An exposed hydrophobic side chain is easy to cover, but harder to cover without stranding the polar groups beside it. That is the problem posed by this largely helical site on a DUF5615 family PIN-like protein from a Hyphomicrobiales bacterium, where tryptophans lie among serines, aspartates and arginines.

Target sequence: MLPKLLLDECISPWLVSHLWSIGVDATCLRDRGMLRRPDHEVWSLAQQEKRALATINKGDVEALAEVDPCHCGLILIPSGGTRNEQLNYITAAINFVKSTNSPGAWFSGRYLRVGIDGQTTMNRVELPILQSEEDGCAG

Starting 88-residue minibinder: QEEEEEEEEEREMRLLQRINSLEFEILQEADEEEGAEEVERLAAQVSRAHTEYSRNGGKPRDLARSFLRILKRNKITGKTVEELEALA

Predicted structure:
């Protein structure tokens, strides 16, 4: 099962129909009447509705995710994209999650960063430090 | 019977995804032909219909009917719209 998404106000609502067409329950922040709200309010709404938050704000929202190991997920995409570029970034994140053993649960306490290279492909996935403790690699 | 319920749910999911695929095709065409502000306003109306569907549940055909009302209000026609009408 794929995660539910909440799209930040900087991401075009144009993506919603496509996401639903590929099995993703997506809604956008504008439908909540929460324009220009502080990041902590947006973050709280995402957790309340059990949706992964998709946004272009990296630092402020990332900090909120780092202090909450039980959050419902975070997707960070590059700023300045057109709606087609935003679609490509979000689709890349969804395809990555589909490849995991537990797509709906993968985001719990984790976040994805979608990178840019010359072809607008995802280059990196960052995991919370808590996940590295299970590897036991640091003797 | 349990098997019949599972088949009905799968059929509804496929119908829902097909309806949304048609809607996205319409939005892609609008994005290529209209101004960015006009497409954004249309997309916002469509997004609200999804939000209401997500919150209240419902049948895929109800969502298709909501999309058709939005398209009619915005004077959008075409073969893809006719296909959506057949599903509603």

All structures and binding effects here are model predictions, and experiments might show something different. Each trial alters the baseline, meaning the best design so far, and substitutions always refer to the binder.

## Trial 1

Q: What does A44F+R48L, in helix 2, do?

A: The calculation strongly disfavors it. A44 only grazes target P13 and D31, and R48 grazes that same aspartate. The variant has no reliable docked position, so its contacts are unknown. Phenylalanine may be too bulky here, or leucine a poor neighbor for a carboxylate.

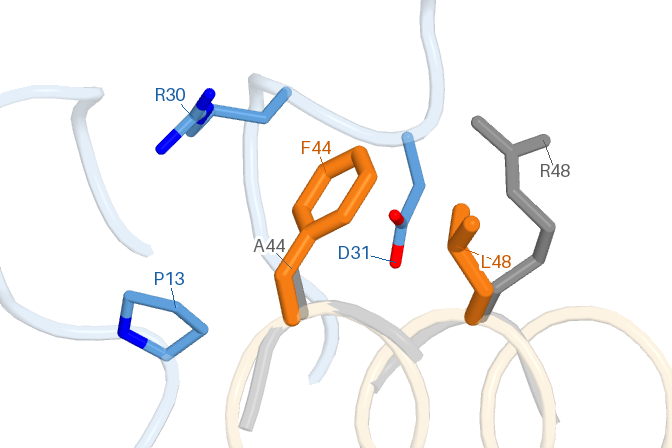
A44F+R48L overlaid on the baseline pose near target P13, R30 and D31, with old side chains gray, new ones orange and target residues blue. Dashes in these pictures mark polar contacts in a single prediction; the text goes by what most predictions agree on, which may be fewer bonds.

## Trial 2

Q: How does V39Q+Y53F, also in helix 2, fare?

A: It is expected to be a much weaker binder. V39 rests against target R83 and Y53 against target W20, but the variant finds no convincing pose. One substitution makes a hydrophobic contact polar and the other removes a hydroxyl; either could be responsible.

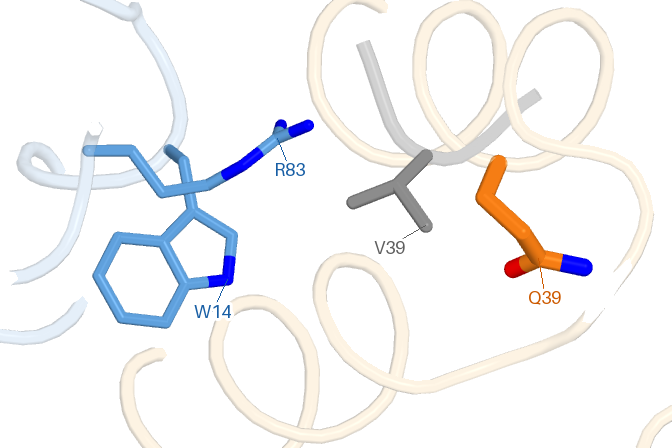
V39Q overlaid on the baseline pose near target W14 and R83.

## Trial 3

Q: What comes of H50R+R55K in helix 2?

A: The pair is disfavored by the calculation. H50 touches target V16, S17 and W20, whereas arginine keeps only W20. K55 escapes R55's like-charge encounter with target R32 but makes no steady contact. Binder A44 gains target P13, while helix 1 loses contacts with target W14, W20 and S21. The thinner packing plausibly outweighs any electrostatic relief.

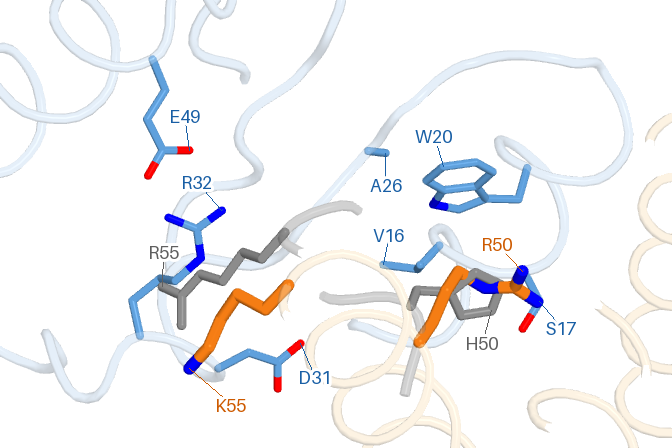
H50R+R55K with target V16, S17, W20 and R32.

## Trial 4

Q: What about F24H+S47H, one in each of the first two helices?

A: A much weaker binder is expected. F24 nestles among target W14, S17, H18 and L87, while S47 touches target V16 and hydrogen-bonds to target D31. The variant cannot be placed confidently. Histidine is more polar than phenylalanine and larger than serine, so it may suit neither niche.

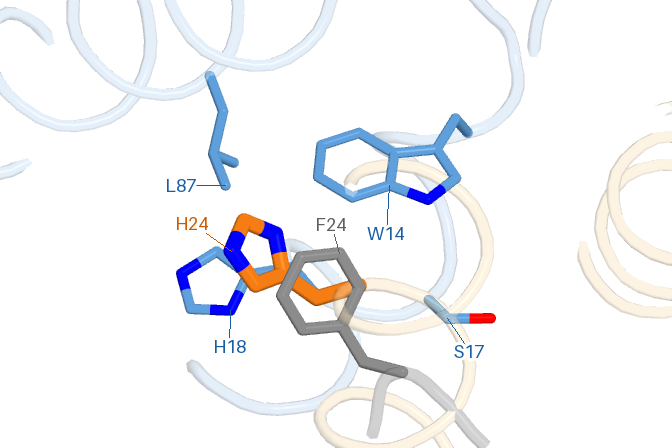
F24H overlaid on the baseline pose near target W14, S17, H18 and L87.

## Trial 5

Q: How does helix 2 take E40I+R48G?

A: This variant is heavily disfavored by the calculation. E40 hydrogen-bonds to target S12 and forms a salt bridge with target R83, and isoleucine can do neither. R48 hardly reaches the target, but glycine there could loosen the helix. No dependable pose emerges to tell these explanations apart.

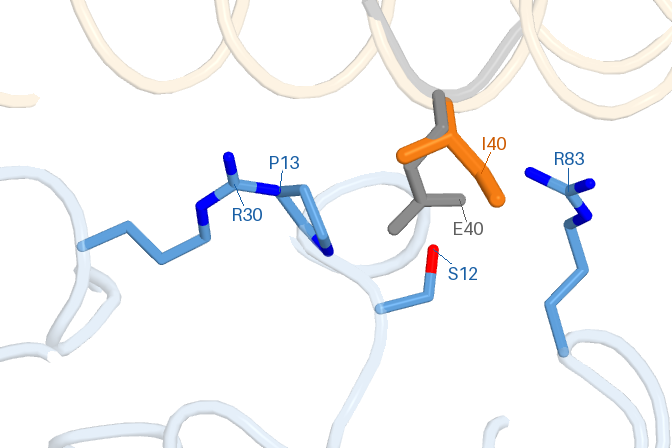
E40I overlaid on the baseline pose near target S12, P13, R30 and R83.

## Trial 6

Q: What happens with H50N+R55L?

A: The design is expected to be a far weaker binder. Asparagine shrinks the side chain facing target V16, S17 and W20, and leucine removes the positive charge near target R32. With no trustworthy pose, the contacts cannot explain the drop.

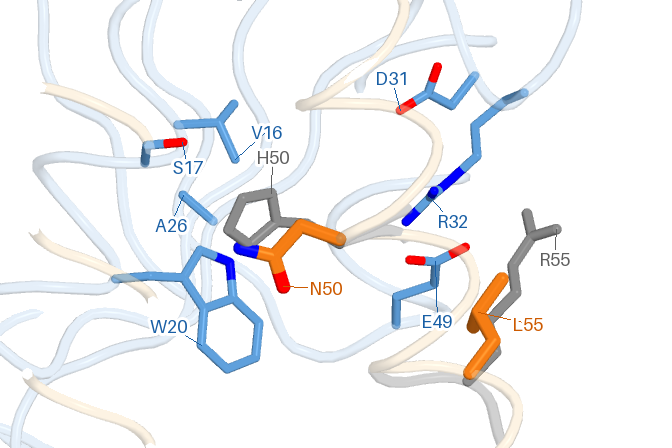
H50N+R55L overlaid on the baseline pose near target V16, S17, W20 and R32.

## Trial 7

Q: What is the effect of Q17I+E23V in helix 1?

A: It is expected to be a stronger binder and becomes the baseline. Q17 and E23 merely brush target S21 and S17, respectively; I17 and V23 pack against them. Compact branched side chains may settle against these small serines better than flexible polar ones, though the credit cannot be divided. Binder R55 no longer crowds target R32. Meanwhile, binder D31 loses its hydrogen bond to target N84, and H50 its contact with target S17.

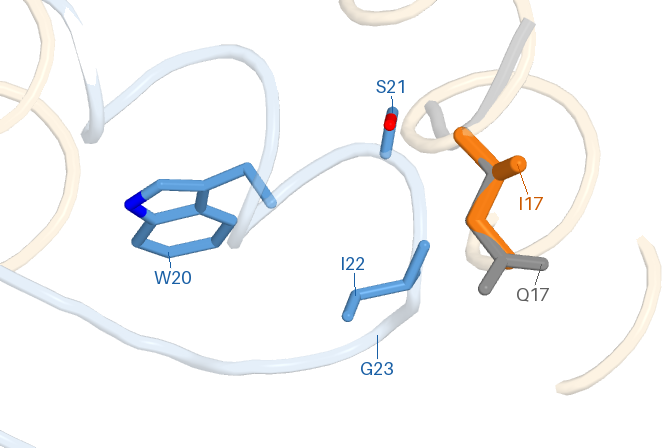
Q17I with target W20, S21, I22 and G23.

## Trial 8

Q: Where does D31P+E40Y leave the design?

A: The calculation finds it about equal, so the baseline stays. Binder D31 bridges to target R83, while proline makes no steady contact. E40 here engages target S12, P13, R30 and R83; tyrosine keeps the P13 packing and hydrogen-bonds to R30. Both salt bridges to R83 vanish without an evident net cost, perhaps because the aromatic ring suits the neighboring proline.

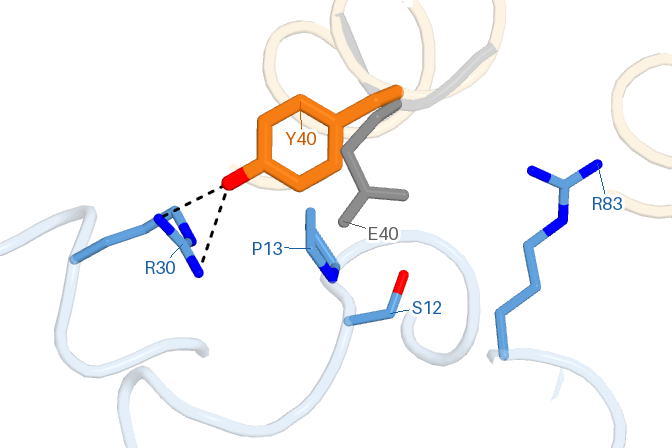
E40Y with target S12, P13, R30 and R83.

## Trial 9

Q: What follows from A43L+R48K in helix 2?

A: The calculation disfavors it by a wide margin. A43 fits against target P13 and W14, but leucine retains only W14. R48's packing on target D31 gives way to a hydrogen bond involving backbone. Some contacts appear elsewhere, yet V39 loses target R83, E40 loses target S12, and I17 slides from target S21 to G23. Leucine may be wedging a close fit apart.

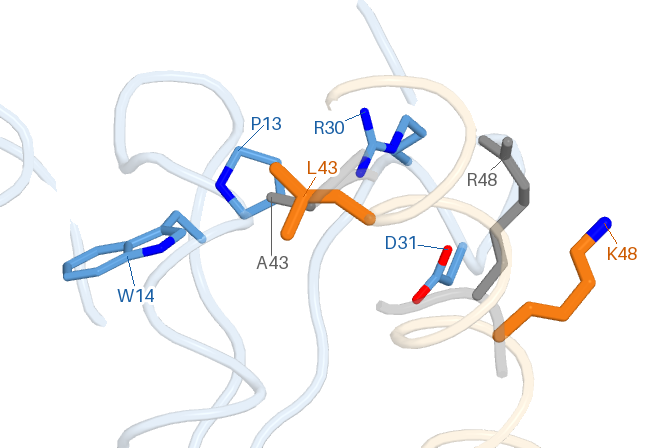
A43L+R48K with target P13, W14, R30 and D31.

## Trial 10

Q: How does I17H+H50W compare?

A: Expect a much weaker binder. H17 leaves target S21 to hydrogen-bond with target K4. H50 touches target V16 and W20, whereas tryptophan touches W20 and hydrogen-bonds to target T27. The whole binder docks differently, which suggests that the original arrangement cannot accommodate this pair.

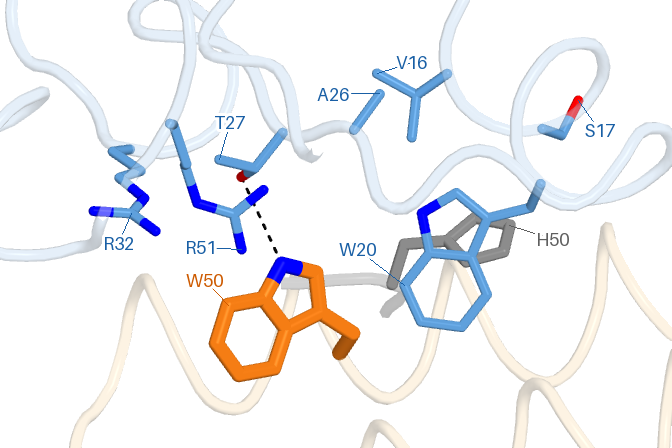
H50W with target V16, S17, W20 and T27.

## Trial 11

Q: What does E40D+S47D do in helix 2?

A: It is strongly disfavored by the calculation. The shorter D40 keeps the salt bridge to target R83 but loses target S12, P13 and R30. D47 touches target V16 and C28, but replaces serine's hydrogen bond to target D31 with two negative charges side by side. Binder R55 also nears target R32 again. Lost reach and repulsion probably both contribute.

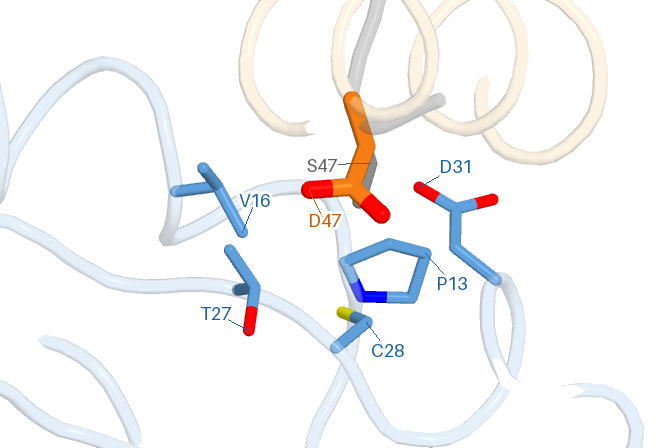
S47D with target P13, V16, T27, C28 and D31.

## Trial 12

Q: And H50N+F67H, spanning helices 2 and 3?

A: The calculation favors this pair, which is carried forward as the baseline. N50 keeps histidine's packing on target V16 and W20, though not its hydrogen bond to W20. Neither residue at 67 steadily touches the target. Binder L16 loses target W20, but I17 gains target G23, N20 gains target S17, and A36 forms a backbone hydrogen bond with target R83. The binder may be seating better overall. H50N also appears in trial 6, with another partner and baseline, so its effect cannot be judged alone.

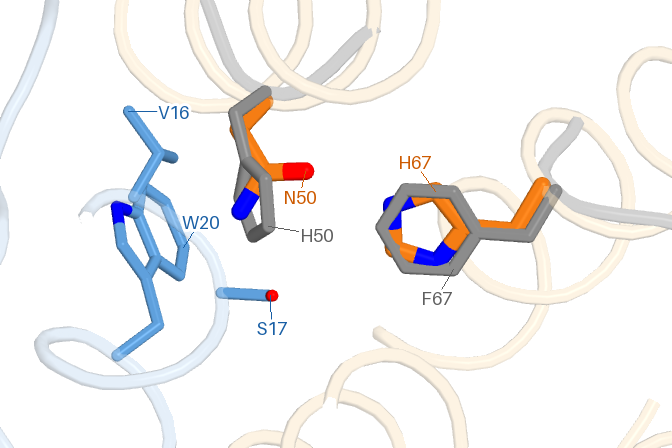
H50N+F67H with target V16, S17 and W20.

## Trial 13

Q: What results from L16I+V23Y in helix 1?

A: A far weaker binder is expected. I16 reaches target W20, which L16 no longer does, but Y23 only skims target S17, where valine packs. Binder A43 gains target W14, while V39 loses it and A44 loses target P13. Tyrosine may fit poorly, although these modest shifts hardly explain so large a drop.

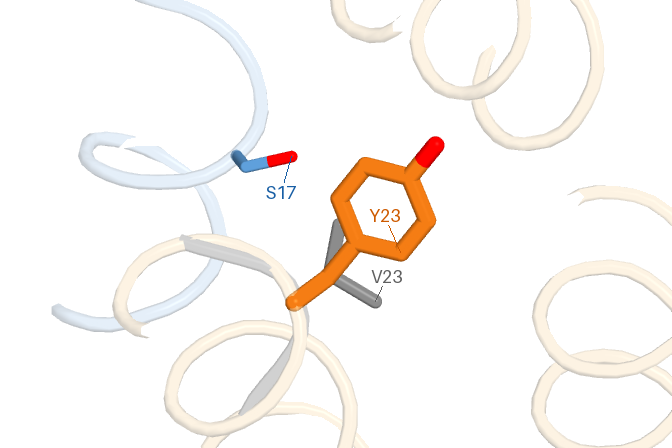
V23Y with target S17.

## Trial 14

Q: How does the design respond to N20W+E40Q?

A: The calculation weighs heavily against it. Binder N20 sits among target S17, W20 and S21, where tryptophan may lack room. Glutamine preserves E40's length but removes the charge that pairs with target R83. No credible pose results, and trial 8 cautions against blaming the charge alone.

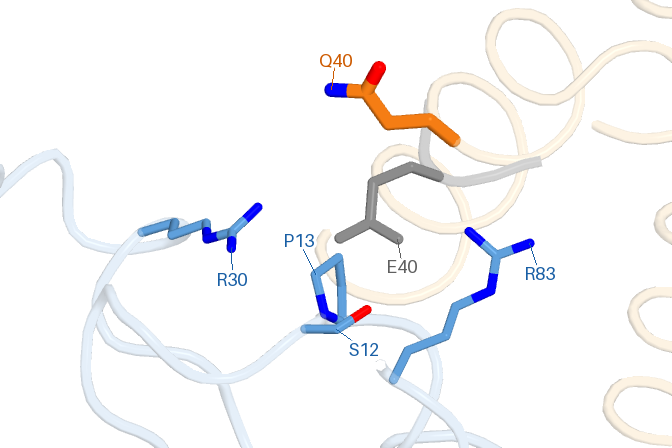
E40Q overlaid on the baseline pose near target S12, P13, R30 and R83.

## Trial 15

Q: What about Y53I+S54E in helix 2?

A: It is expected to be a weaker binder. Y53 lies against target W20, a contact isoleucine does not sustain. S54 hydrogen-bonds to target D25 and R51; glutamate still touches W20 but loses both bonds and brings negative charge near D25. The lost ring contact and the repulsion are both plausible costs.

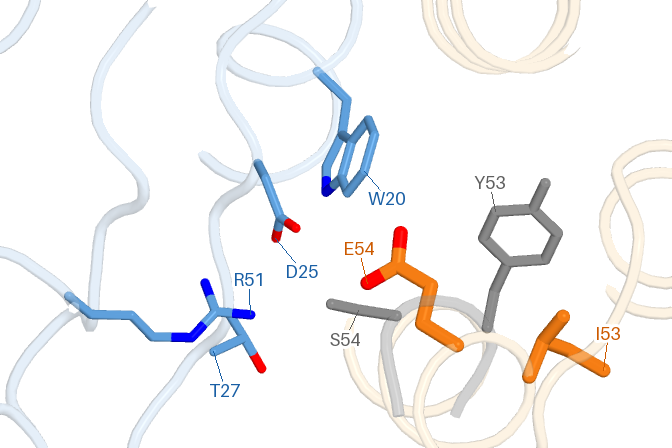
Y53I+S54E with target W20, D25, T27 and R51.

## Trial 16

Q: What does A43L+L63K, in helices 2 and 3, produce?

A: A design sharply disfavored by the calculation. A43 abuts target P13 and L63 helps cover target W20, but the variant has no reliable pose. Leucine at 43 may crowd the interface, as suspected in trial 9, and lysine puts a charge at a hydrophobic contact.

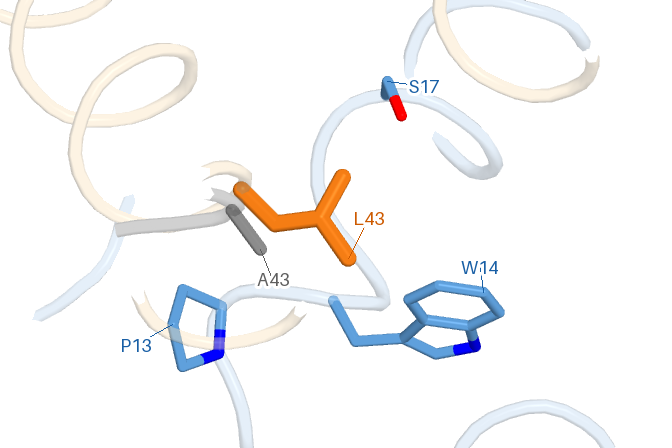
A43L overlaid on the baseline pose near target P13, W14 and S17.

## What this target wants

The best design comes from trial 12 and carries Q17I+E23V+H50N+F67H. It is expected to be a much stronger binder than the start, and its predicted interface is confident.

Final sequence: QEEEEEEEEEREMRLLIRINSLVFEILQEADEEEGAEEVERLAAQVSRANTEYSRNGGKPRDLARSHLRILKRNKITGKTVEELEALA

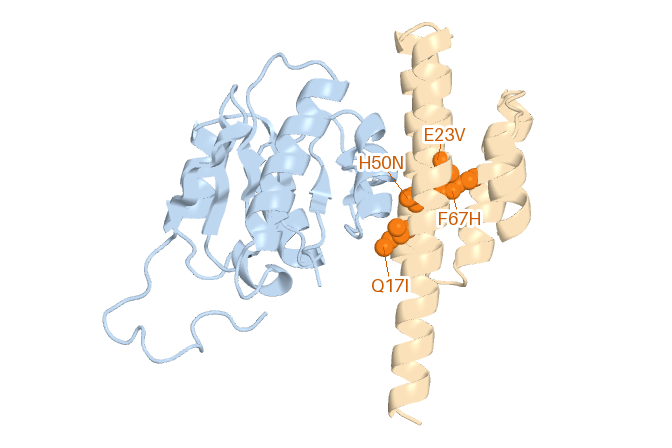
The final complex, target pale blue and binder pale orange, with side chains that differ from the start as orange spheres.

Because substitutions come in pairs, rules for single positions are inferences. The predictions favor covering both target tryptophans: W14 with binder F24, L27, Q28, D31 and V39, and W20 with binder N20, N50, Y53, S54 and L63. They also favor compact hydrophobic residues at binder 17 and 23, against target S21 and S17, and alanines at 43 and 44, against target P13.

Near the target's aspartates, the predictions favor small hydroxyl groups, with S47 and T51 bonding to target D31 and S54 to target D25 and R51. Binder D31 and E40 pair with target R83, although proline and tyrosine together do about as well there.

The calculation suggests avoiding extra bulk at binder 20, 23, 43, 44 and 50, acids at 47 and 54, and more polar replacements for F24, V39 and L63.